The target is a Mut7-C RNAse domain-containing protein from unclassified Candidatus Micrarchaeota.

Target sequence: MKFVVDRMLGRLVRYLRILGYETDYLDFDDEQLIKRSRKSGAILLTRDGEMAQKAGNYCRVILLRKHEVREQLKELRSRVRLRKKPRESFCPVCGGGLETVPKKSIEREVFFRVFKRQKRFWKCKNCGKIYWRGTHLRALRARLRD

Starting binder: DSLEEEIVKILMKIFKKHGIDATEEETEYILQRVSMFPPDEEELENEENVKDFVDLMLIVAYVYFSDEQ

Predicted structure:
């Protein structure tokens, strides 16, 4: 399952990529987005009712009416069957695939404190951004209140 | 290690408050998955960035562990 996302849904793109969905977020006009969705078999996501009506004859389109990302995802889940099994995330910045990399290969690409503490690293194959787990637990704990 | 355990317990309470009955193991999984994409420590000083990070965890918990169809 792949998505093509309207410019108005930029925050949703990040979450779809983290959840392991291939998600195109392109600076395209309506016609180009519709063509991209049709060619790739992707579901077009939009907040624009006029675009949704126009696109409906060419590709599968979902009009999302909610403003908050969490509500948008609930709305999406009611319309399509999202996976309940985790998959590898895509880069939330550019949508590229992530690969594990040797710690030595990224020594110069992260702060020394991060390099020293972390054992496992991932790198985006497209934009080169580096990721790791478990960062910021102390700061997070200080700000988590229920 | 104990810090992670504290965070997991708080997250389980937050999830339950939003109608998600995740186990400790499931909640650990969500934290580990999402901890690849946190804001940095400076960004966590910003309340909006903390809210976004908690929302990400709630979204992941909803998708994977909610019984809703």
């Amino acid at each position: 399952m792949k998505f093509v996302v309207d410019r108005m849904l930029g925050r949703l793109v990040r979450y779809l990529r983290i959840l392991g969905y291939e998600t195109d977020y392109l600076d395209f006009d309506d016609e180009q987005l519709i063509k991209r969705s049709r060619k790739s078999g992707a579901i077009l996501l939009t907040r624009d009712g006029e675009m949704a009506q126009k696109a409906g004859n060419y590709c599968r389109v979902i009009l999302l009416r909610k403003h908050e990302v969490r509500e948008q995802l609930k709305e999406l889940r009611s319309r399509v069957r999202l996976r309940k099994k985790p998959r590898e995330s895509f880069c939330p910045v550019c949508g590229g695939g992530l690969e594990t990399v040797p710690k030595k290969s990224i020594e110069r690409e992260v702060f020394f404190r991060v390099f020293k503490r972390q054992k496992r690293f991932w790198k985006c194959k497209n934009c080169g951004k580096i990721y790791w787990r478990g960062t910021h637990l102390r700061a997070l704990r200080a700000r988590l209140r229920d | 290690d104990s810090l992670e355990e504290e965070i997991v317990k708080i997250l389980m309470k937050i999830f339950k408050k939003h109608g998600i009955d995740a186990t400790e193991e499931e909640t650990e999984y969500i934290l580990q998955r999402v901890s690849m994409f946190p804001p940095d420590e400076e960004e966590l000083e910003n309340e909006e960035n903390v809210k976004d990070f908690v929302d990400l965890m709630l979204i992941v918990a909803y998708v994977y562990f909610s019984d809703e169809q």

All structures and binding changes here are computer predictions, not laboratory measurements.

## Design 1

Problem: The starting binder gets alanine in place of Val34, phenylalanine in place of Ile59 and aspartate in place of Glu68. Val34 has no steady contact, Ile59 rests on target Tyr15, Arg70 and Leu73, and Glu68 hydrogen-bonds through backbone to target Arg77. Is predicted binding going to be worse?

Solution: No, better, and all three swaps carry forward. Phe59 meets target Tyr15, Leu19, Val69 and Leu73, perhaps filling this greasy patch more fully. Asp68 forms a salt bridge with target Lys84, so the credit is uncertain.

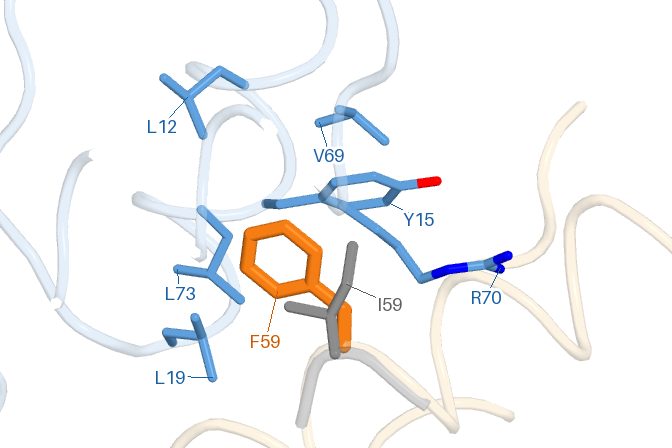
Phenylalanine in place of Ile59 near Tyr15, Leu19 and Leu73, with the old side chain gray, the new one orange and target residues blue. Only one of the repeated predictions is pictured each time, with dashes for its possible hydrogen bonds; the text goes by what most predictions agree on, which may be fewer bonds.

## Design 2

Problem: The best design so far gets glutamate in place of Phe37, valine in place of Phe53 and tyrosine in place of Phe59. Phe37 nestles against target Ile18, Pro92, Leu98 and Tyr131, Phe53 against target Leu140, and Phe59 in its greasy patch. Is predicted binding preserved?

Solution: No, it is greatly reduced, with no reliable pose. Burying a charge or a hydroxyl among nonpolar residues is probably costly.

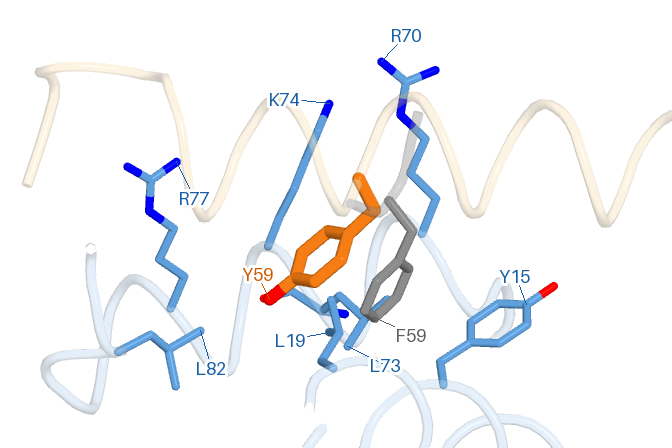
Tyrosine in place of Phe59, near target Tyr15, Leu19 and Leu73.

## Design 3

Problem: Take methionine in place of Glu6, leucine in place of Glu43 and aspartate in place of Asn46. Glu6 pairs with target Arg141, Glu43 has no steady partner, and Asn46 grazes target Arg143. What is the net effect on predicted binding?

Solution: Essentially none, and the swaps are dropped. Met6 only brushes target Arg141, suggesting that salt bridge is dispensable.

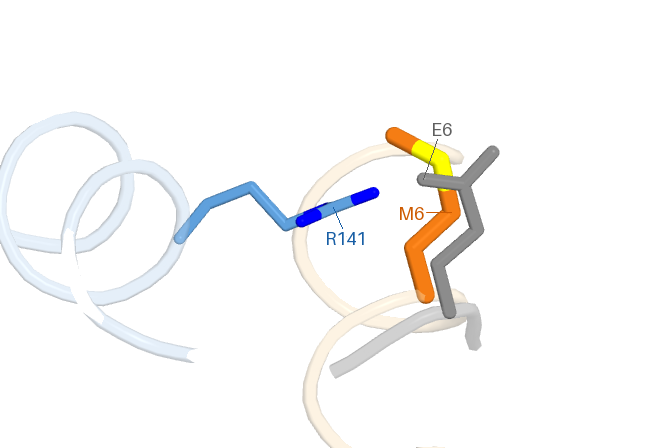
Methionine in place of Glu6, beside target Arg141.

## Design 4

Problem: Consider arginine in place of Leu31, lysine in place of Val50 and glutamate in place of Asp68. Leu31 skims target Leu137 and Leu140, Val50 leans on target Arg143, and Asp68 pairs with target Lys84. Would you call this a predicted gain or loss?

Solution: Seemingly a large loss, with no dependable placement. Glu68 merely restores the starting residue, so the likelier trouble is positive charge added near an arginine-rich surface.

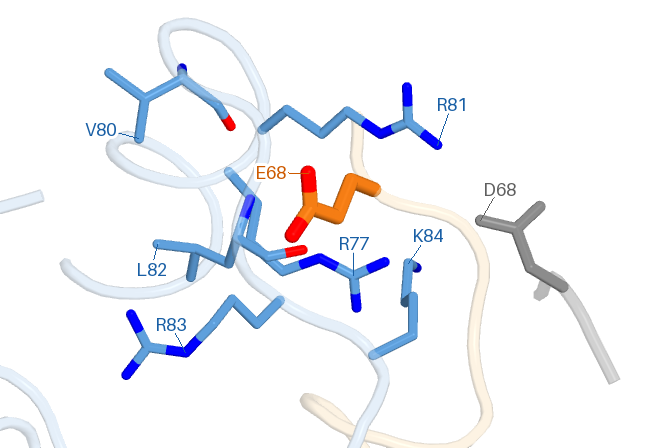
Glutamate in place of Asp68, laid onto the earlier pose near target Arg77 and Lys84.

## Design 5

Problem: Take glutamate in place of Gln32, tryptophan in place of Phe59, tryptophan in place of Ser66 and glutamine in place of Asp68. The old residues touch target Arg133, the Tyr15 patch, Arg77 and Lys84, respectively. Is the prediction stronger, weaker or unchanged?

Solution: Weaker, and the pose is uncertain. Tryptophan may overfill the patch, and neutral Gln68 cannot form a salt bridge.

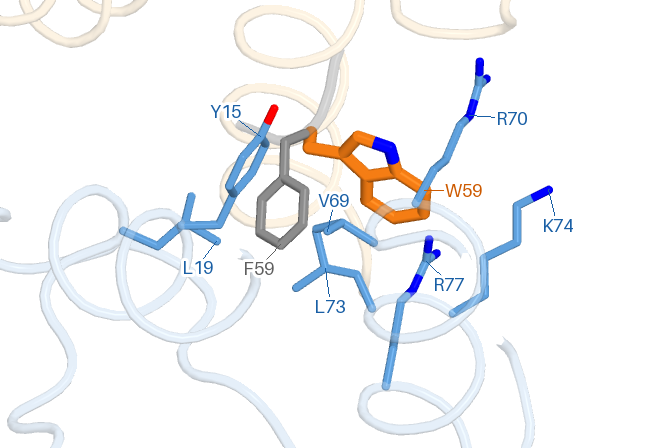
Tryptophan in place of Phe59, near target Tyr15, Leu19 and Leu73.

## Design 6

Problem: Try isoleucine in place of Leu3, tryptophan in place of Glu43, alanine in place of Val54 and glutamine in place of Leu58. Leu3 lies against target Leu137, Arg138 and Arg141, while the others make little or no contact. Is predicted binding going to suffer?

Solution: Yes, badly, and no trustworthy pose emerges. The contacts do not explain so large a drop, though losing nonpolar bulk at binder positions 54 and 58 might loosen the fold.

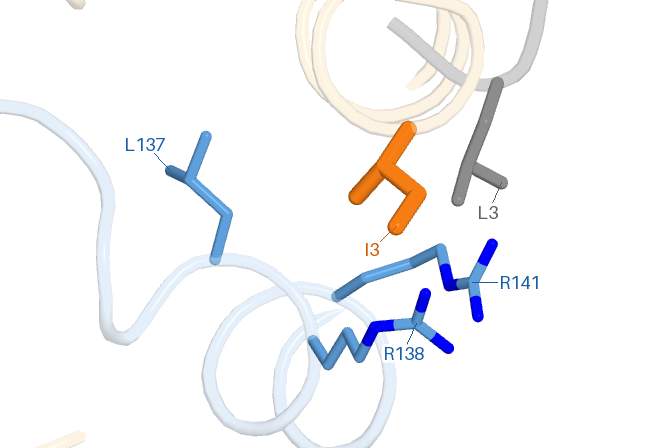
Isoleucine in place of Leu3, near target Leu137, Arg138 and Arg141.

## Design 7

Problem: The swaps are lysine in place of Ile10, phenylalanine in place of Glu43 and phenylalanine in place of Leu56. Ile10 touches target Arg141, Leu144 and Asp146, Glu43 has no regular contact, and Leu56 sits on target Tyr15 and Ile18. Does predicted binding hold up?

Solution: No, it is reduced. Lys10 hydrogen-bonds to the backbone of target Arg141 and Phe56 also reaches target Arg14, but binder Ile7 and Tyr29 lose contacts. The new side chains may disturb the fit elsewhere.

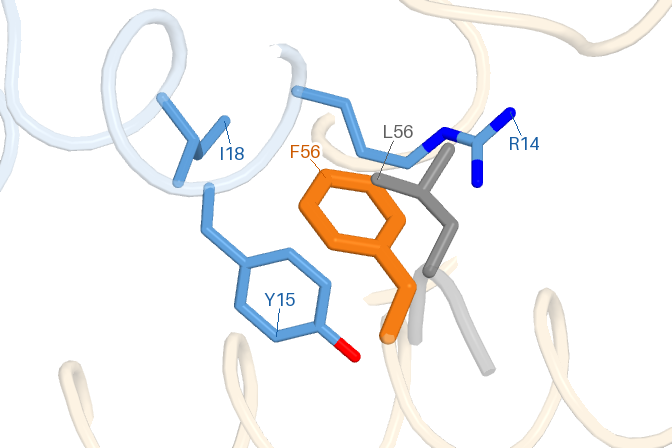
Phenylalanine in place of Leu56, beside target Arg14, Tyr15 and Ile18.

## Design 8

Problem: Take valine in place of Leu3, phenylalanine in place of Leu44 and methionine in place of Leu56. These leucines touch target Leu137, His136 and Tyr15, respectively. What is the predicted net effect?

Solution: A net loss, without a convincing pose. All three replacements are nonpolar, so shape probably matters as well as greasiness.

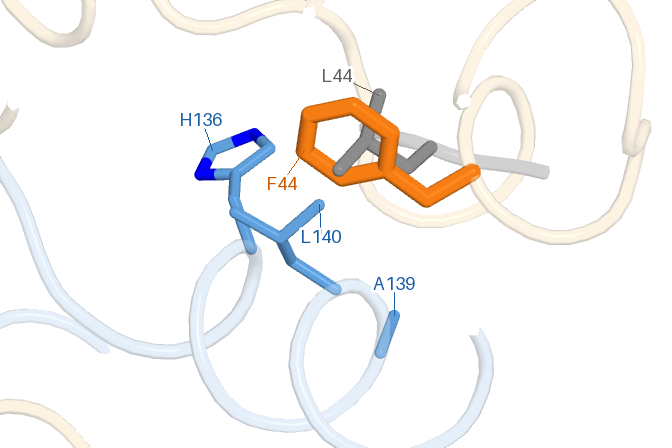
Phenylalanine in place of Leu44, near target His136, Ala139 and Leu140.

## Design 9

Problem: Consider isoleucine in place of Leu11, valine in place of Phe37, glutamate in place of Asn46 and alanine in place of Asp55. Leu11 touches target Leu144, Phe37 occupies the pocket by target Ile18 and Pro92, Asn46 grazes target Arg143, and Asp55 pairs with target Arg70. Do you expect a gain or a loss?

Solution: A heavy predicted loss, with no settled pose. Valine likely underfills the pocket, and alanine forfeits a salt bridge.

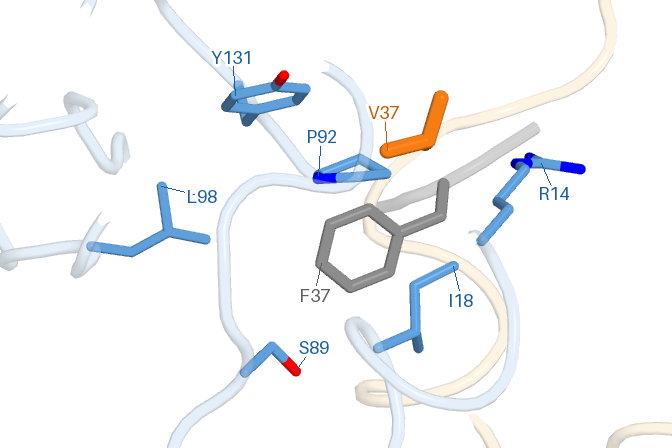
Valine in place of Phe37, near target Ile18, Pro92 and Tyr131.

## Design 10

Problem: Try tryptophan in place of Ile7, glutamate in place of Gln32 and tyrosine in place of Val60. Ile7 meets target Leu137, Leu140 and Arg141, Gln32 meets target Arg133, and Val60 meets target Leu19. Which bin fits the prediction: stronger, weaker or no change?

Solution: Weaker, with the placement unresolved. The large rings may crowd spots that suit smaller side chains.

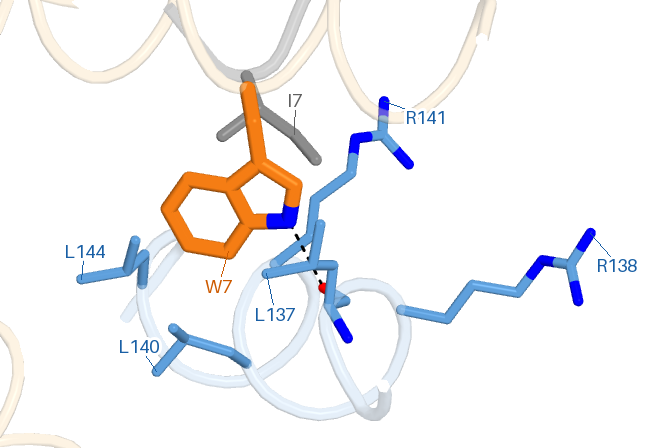
Tryptophan in place of Ile7, near target Leu137, Leu140 and Arg141.

## Design 11

Problem: Take glutamate in place of Gln32, phenylalanine in place of Arg33 and alanine in place of Pro38. Gln32 rests on target Arg133, Arg33 hydrogen-bonds to target Ser89 and the backbones of Ile18 and Arg87, and Pro38 skims target Arg14. Is predicted binding going to be worse?

Solution: No, better, and this becomes the best design so far. Phe33 lies on target Ile18, Glu32 and Ala38 make only glancing contact, and binder Ser35 settles against target Gly134 and Thr135. Shedding positive charge near a basic surface may outweigh the lost hydrogen bonds.

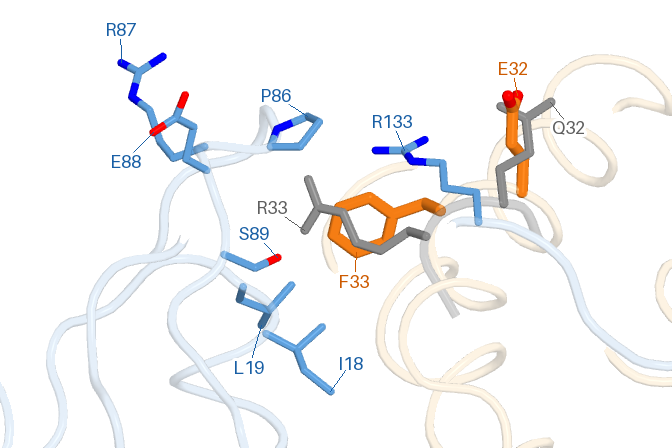
Phenylalanine in place of Arg33 and glutamate in place of Gln32, near target Ile18, Arg87 and Arg133.

## Design 12

Problem: The new best gets methionine in place of Ala38, valine in place of Leu58 and phenylalanine in place of Tyr62. Ala38 brushes target Thr135, Leu58 touches target Arg70, and Tyr62 lies along target Leu73, Lys74 and Arg77, hydrogen-bonding to the last. Is predicted binding preserved?

Solution: Yes, essentially, though the swaps are not kept. Met38 gains target Gly134 and His136, while Val58 eases off Arg70. Phe62 loses a hydrogen bond but keeps the packing, so the ring may matter more than the hydroxyl.

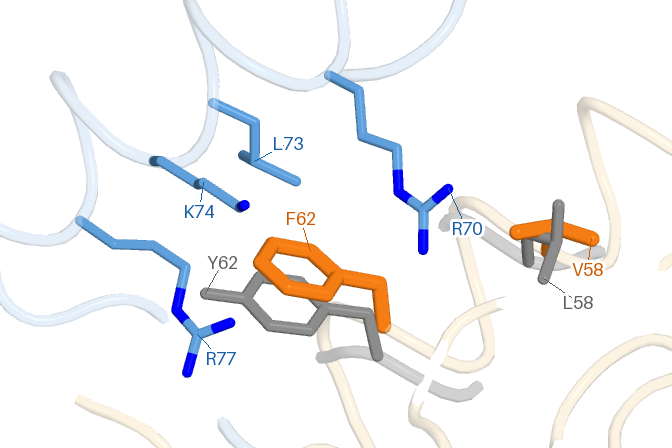
Phenylalanine in place of Tyr62 and valine in place of Leu58, near target Arg70, Leu73 and Arg77.

## Design 13

Problem: Try lysine in place of Met36, tyrosine in place of Ala38 and serine in place of Glu45. Met36 presses on target Trp122, Tyr131 and Arg133, while the other two scarcely reach the target. What is the net effect on predicted binding?

Solution: A large net loss, with no credible pose. Lysine probably suits this aromatic patch poorly, especially beside an arginine.

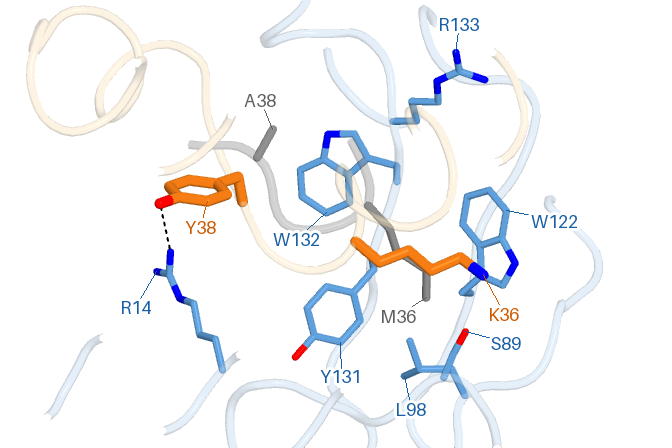
Lysine in place of Met36 and tyrosine in place of Ala38, near target Trp122, Tyr131 and Arg133.

## Design 14

Problem: Consider glycine in place of Met36, threonine in place of Glu41, tyrosine in place of Glu45 and glutamine in place of Leu56. Met36 covers target Trp122 and Tyr131, Glu41 hydrogen-bonds to target His136, Glu45 grazes target Arg143, and Leu56 covers target Tyr15 and Ile18. In your view, is this a predicted gain or loss?

Solution: Seemingly a steep loss, and the pose is doubtful. Glycine and glutamine likely leave both nonpolar patches poorly covered.

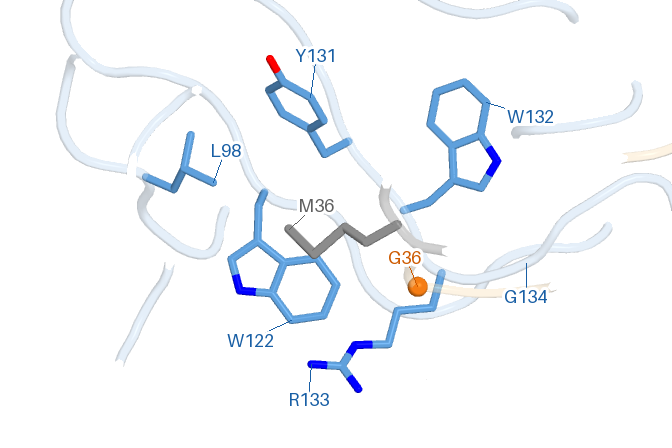
Glycine in place of Met36, laid onto the earlier pose near target Trp122 and Tyr131.

## Design 15

Problem: Take isoleucine in place of Met36, tryptophan in place of Val63 and phenylalanine in place of Tyr64. Met36 sits by target Trp122, Val63 touches target Leu73, and Tyr64 spans target Leu19 and Arg83 through Pro86. Is the predicted binding stronger, weaker or the same?

Solution: Much weaker. Ile36 keeps methionine's partners and Trp63 reaches target Leu19 and Leu82 through Lys84, but Phe64 retains only target Pro86. The tryptophan may be displacing its neighbor.

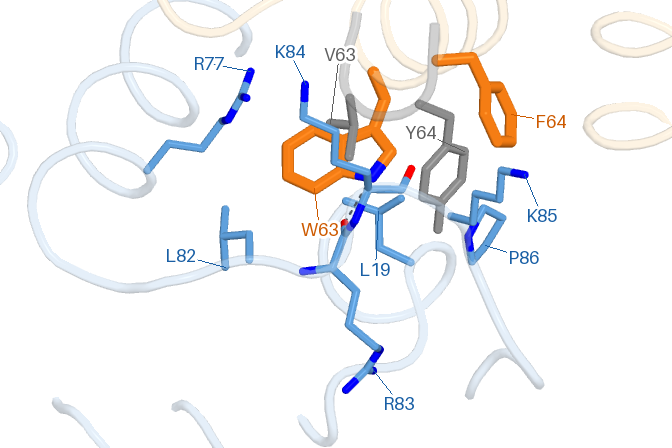
Tryptophan in place of Val63 and phenylalanine in place of Tyr64, near target Leu19, Lys84 and Pro86.

## Design 16

Problem: Try threonine in place of Ile7, aspartate in place of His18, proline in place of Met36 and glutamate in place of Asp67. Ile7 touches target Leu137, Leu140 and Arg141, His18 skims target Arg70, Met36 covers target Trp122, Tyr131 and Arg133, and Asp67 has no steady partner. Is predicted binding going to be worse?

Solution: No, far better, and the swaps are kept. The pose shifts: Pro36 meets target Leu98, Trp122 and Tyr131, Thr7 retains only target Leu140, and Asp18 and Glu67 make little or no contact. Binder Glu4 and Glu32 gain salt bridges with target Arg133 and Arg120. Proline's compact ring may suit the aromatic patch, though no swap is tested alone.

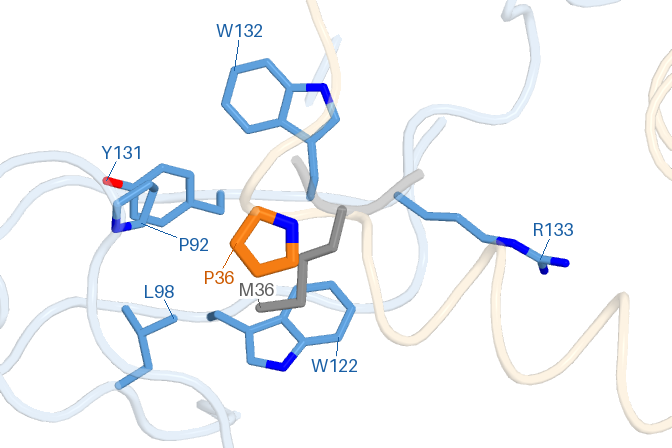
Proline in place of Met36, near target Leu98, Trp122 and Tyr131.

## What the target wants

Design 16 is the overall best, predicted to bind far better than the start, with a confidently modelled interface.

Final binder: DSLEEETVKILMKIFKKDGIDATEEETEYILEFASPFAPDEEELENEENVKDFVDLMLFVAYVYFSEDQ

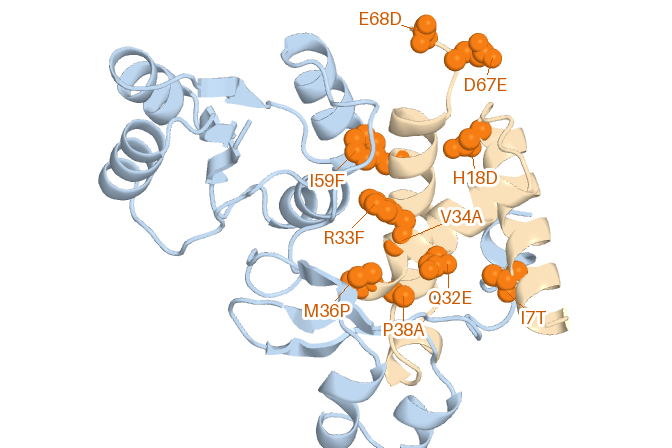
The final complex, with the target pale blue, the binder pale orange and side chains that differ from the start as orange spheres.

The predictions favor well-fitted nonpolar side chains at the center: binder Pro36 on target Trp122 and Tyr131, Phe37 by target Ile18 and Pro92, and Leu56 and Phe59 around target Tyr15. Binder Phe33 on target Ile18, Phe53 on target Leu137, and Val63 and Tyr64 on target Leu19 extend this surface. Around it they favor acids, with binder Glu4, Glu32, Asp52 and Asp55 pairing with target Arg133, Arg120, Arg11 and Arg70, respectively.

They disfavor added positive charge, polar or undersized replacements at the center, and tryptophan at binder positions 7, 59 or 63. Because swaps always come in groups, each of these lessons remains an inference.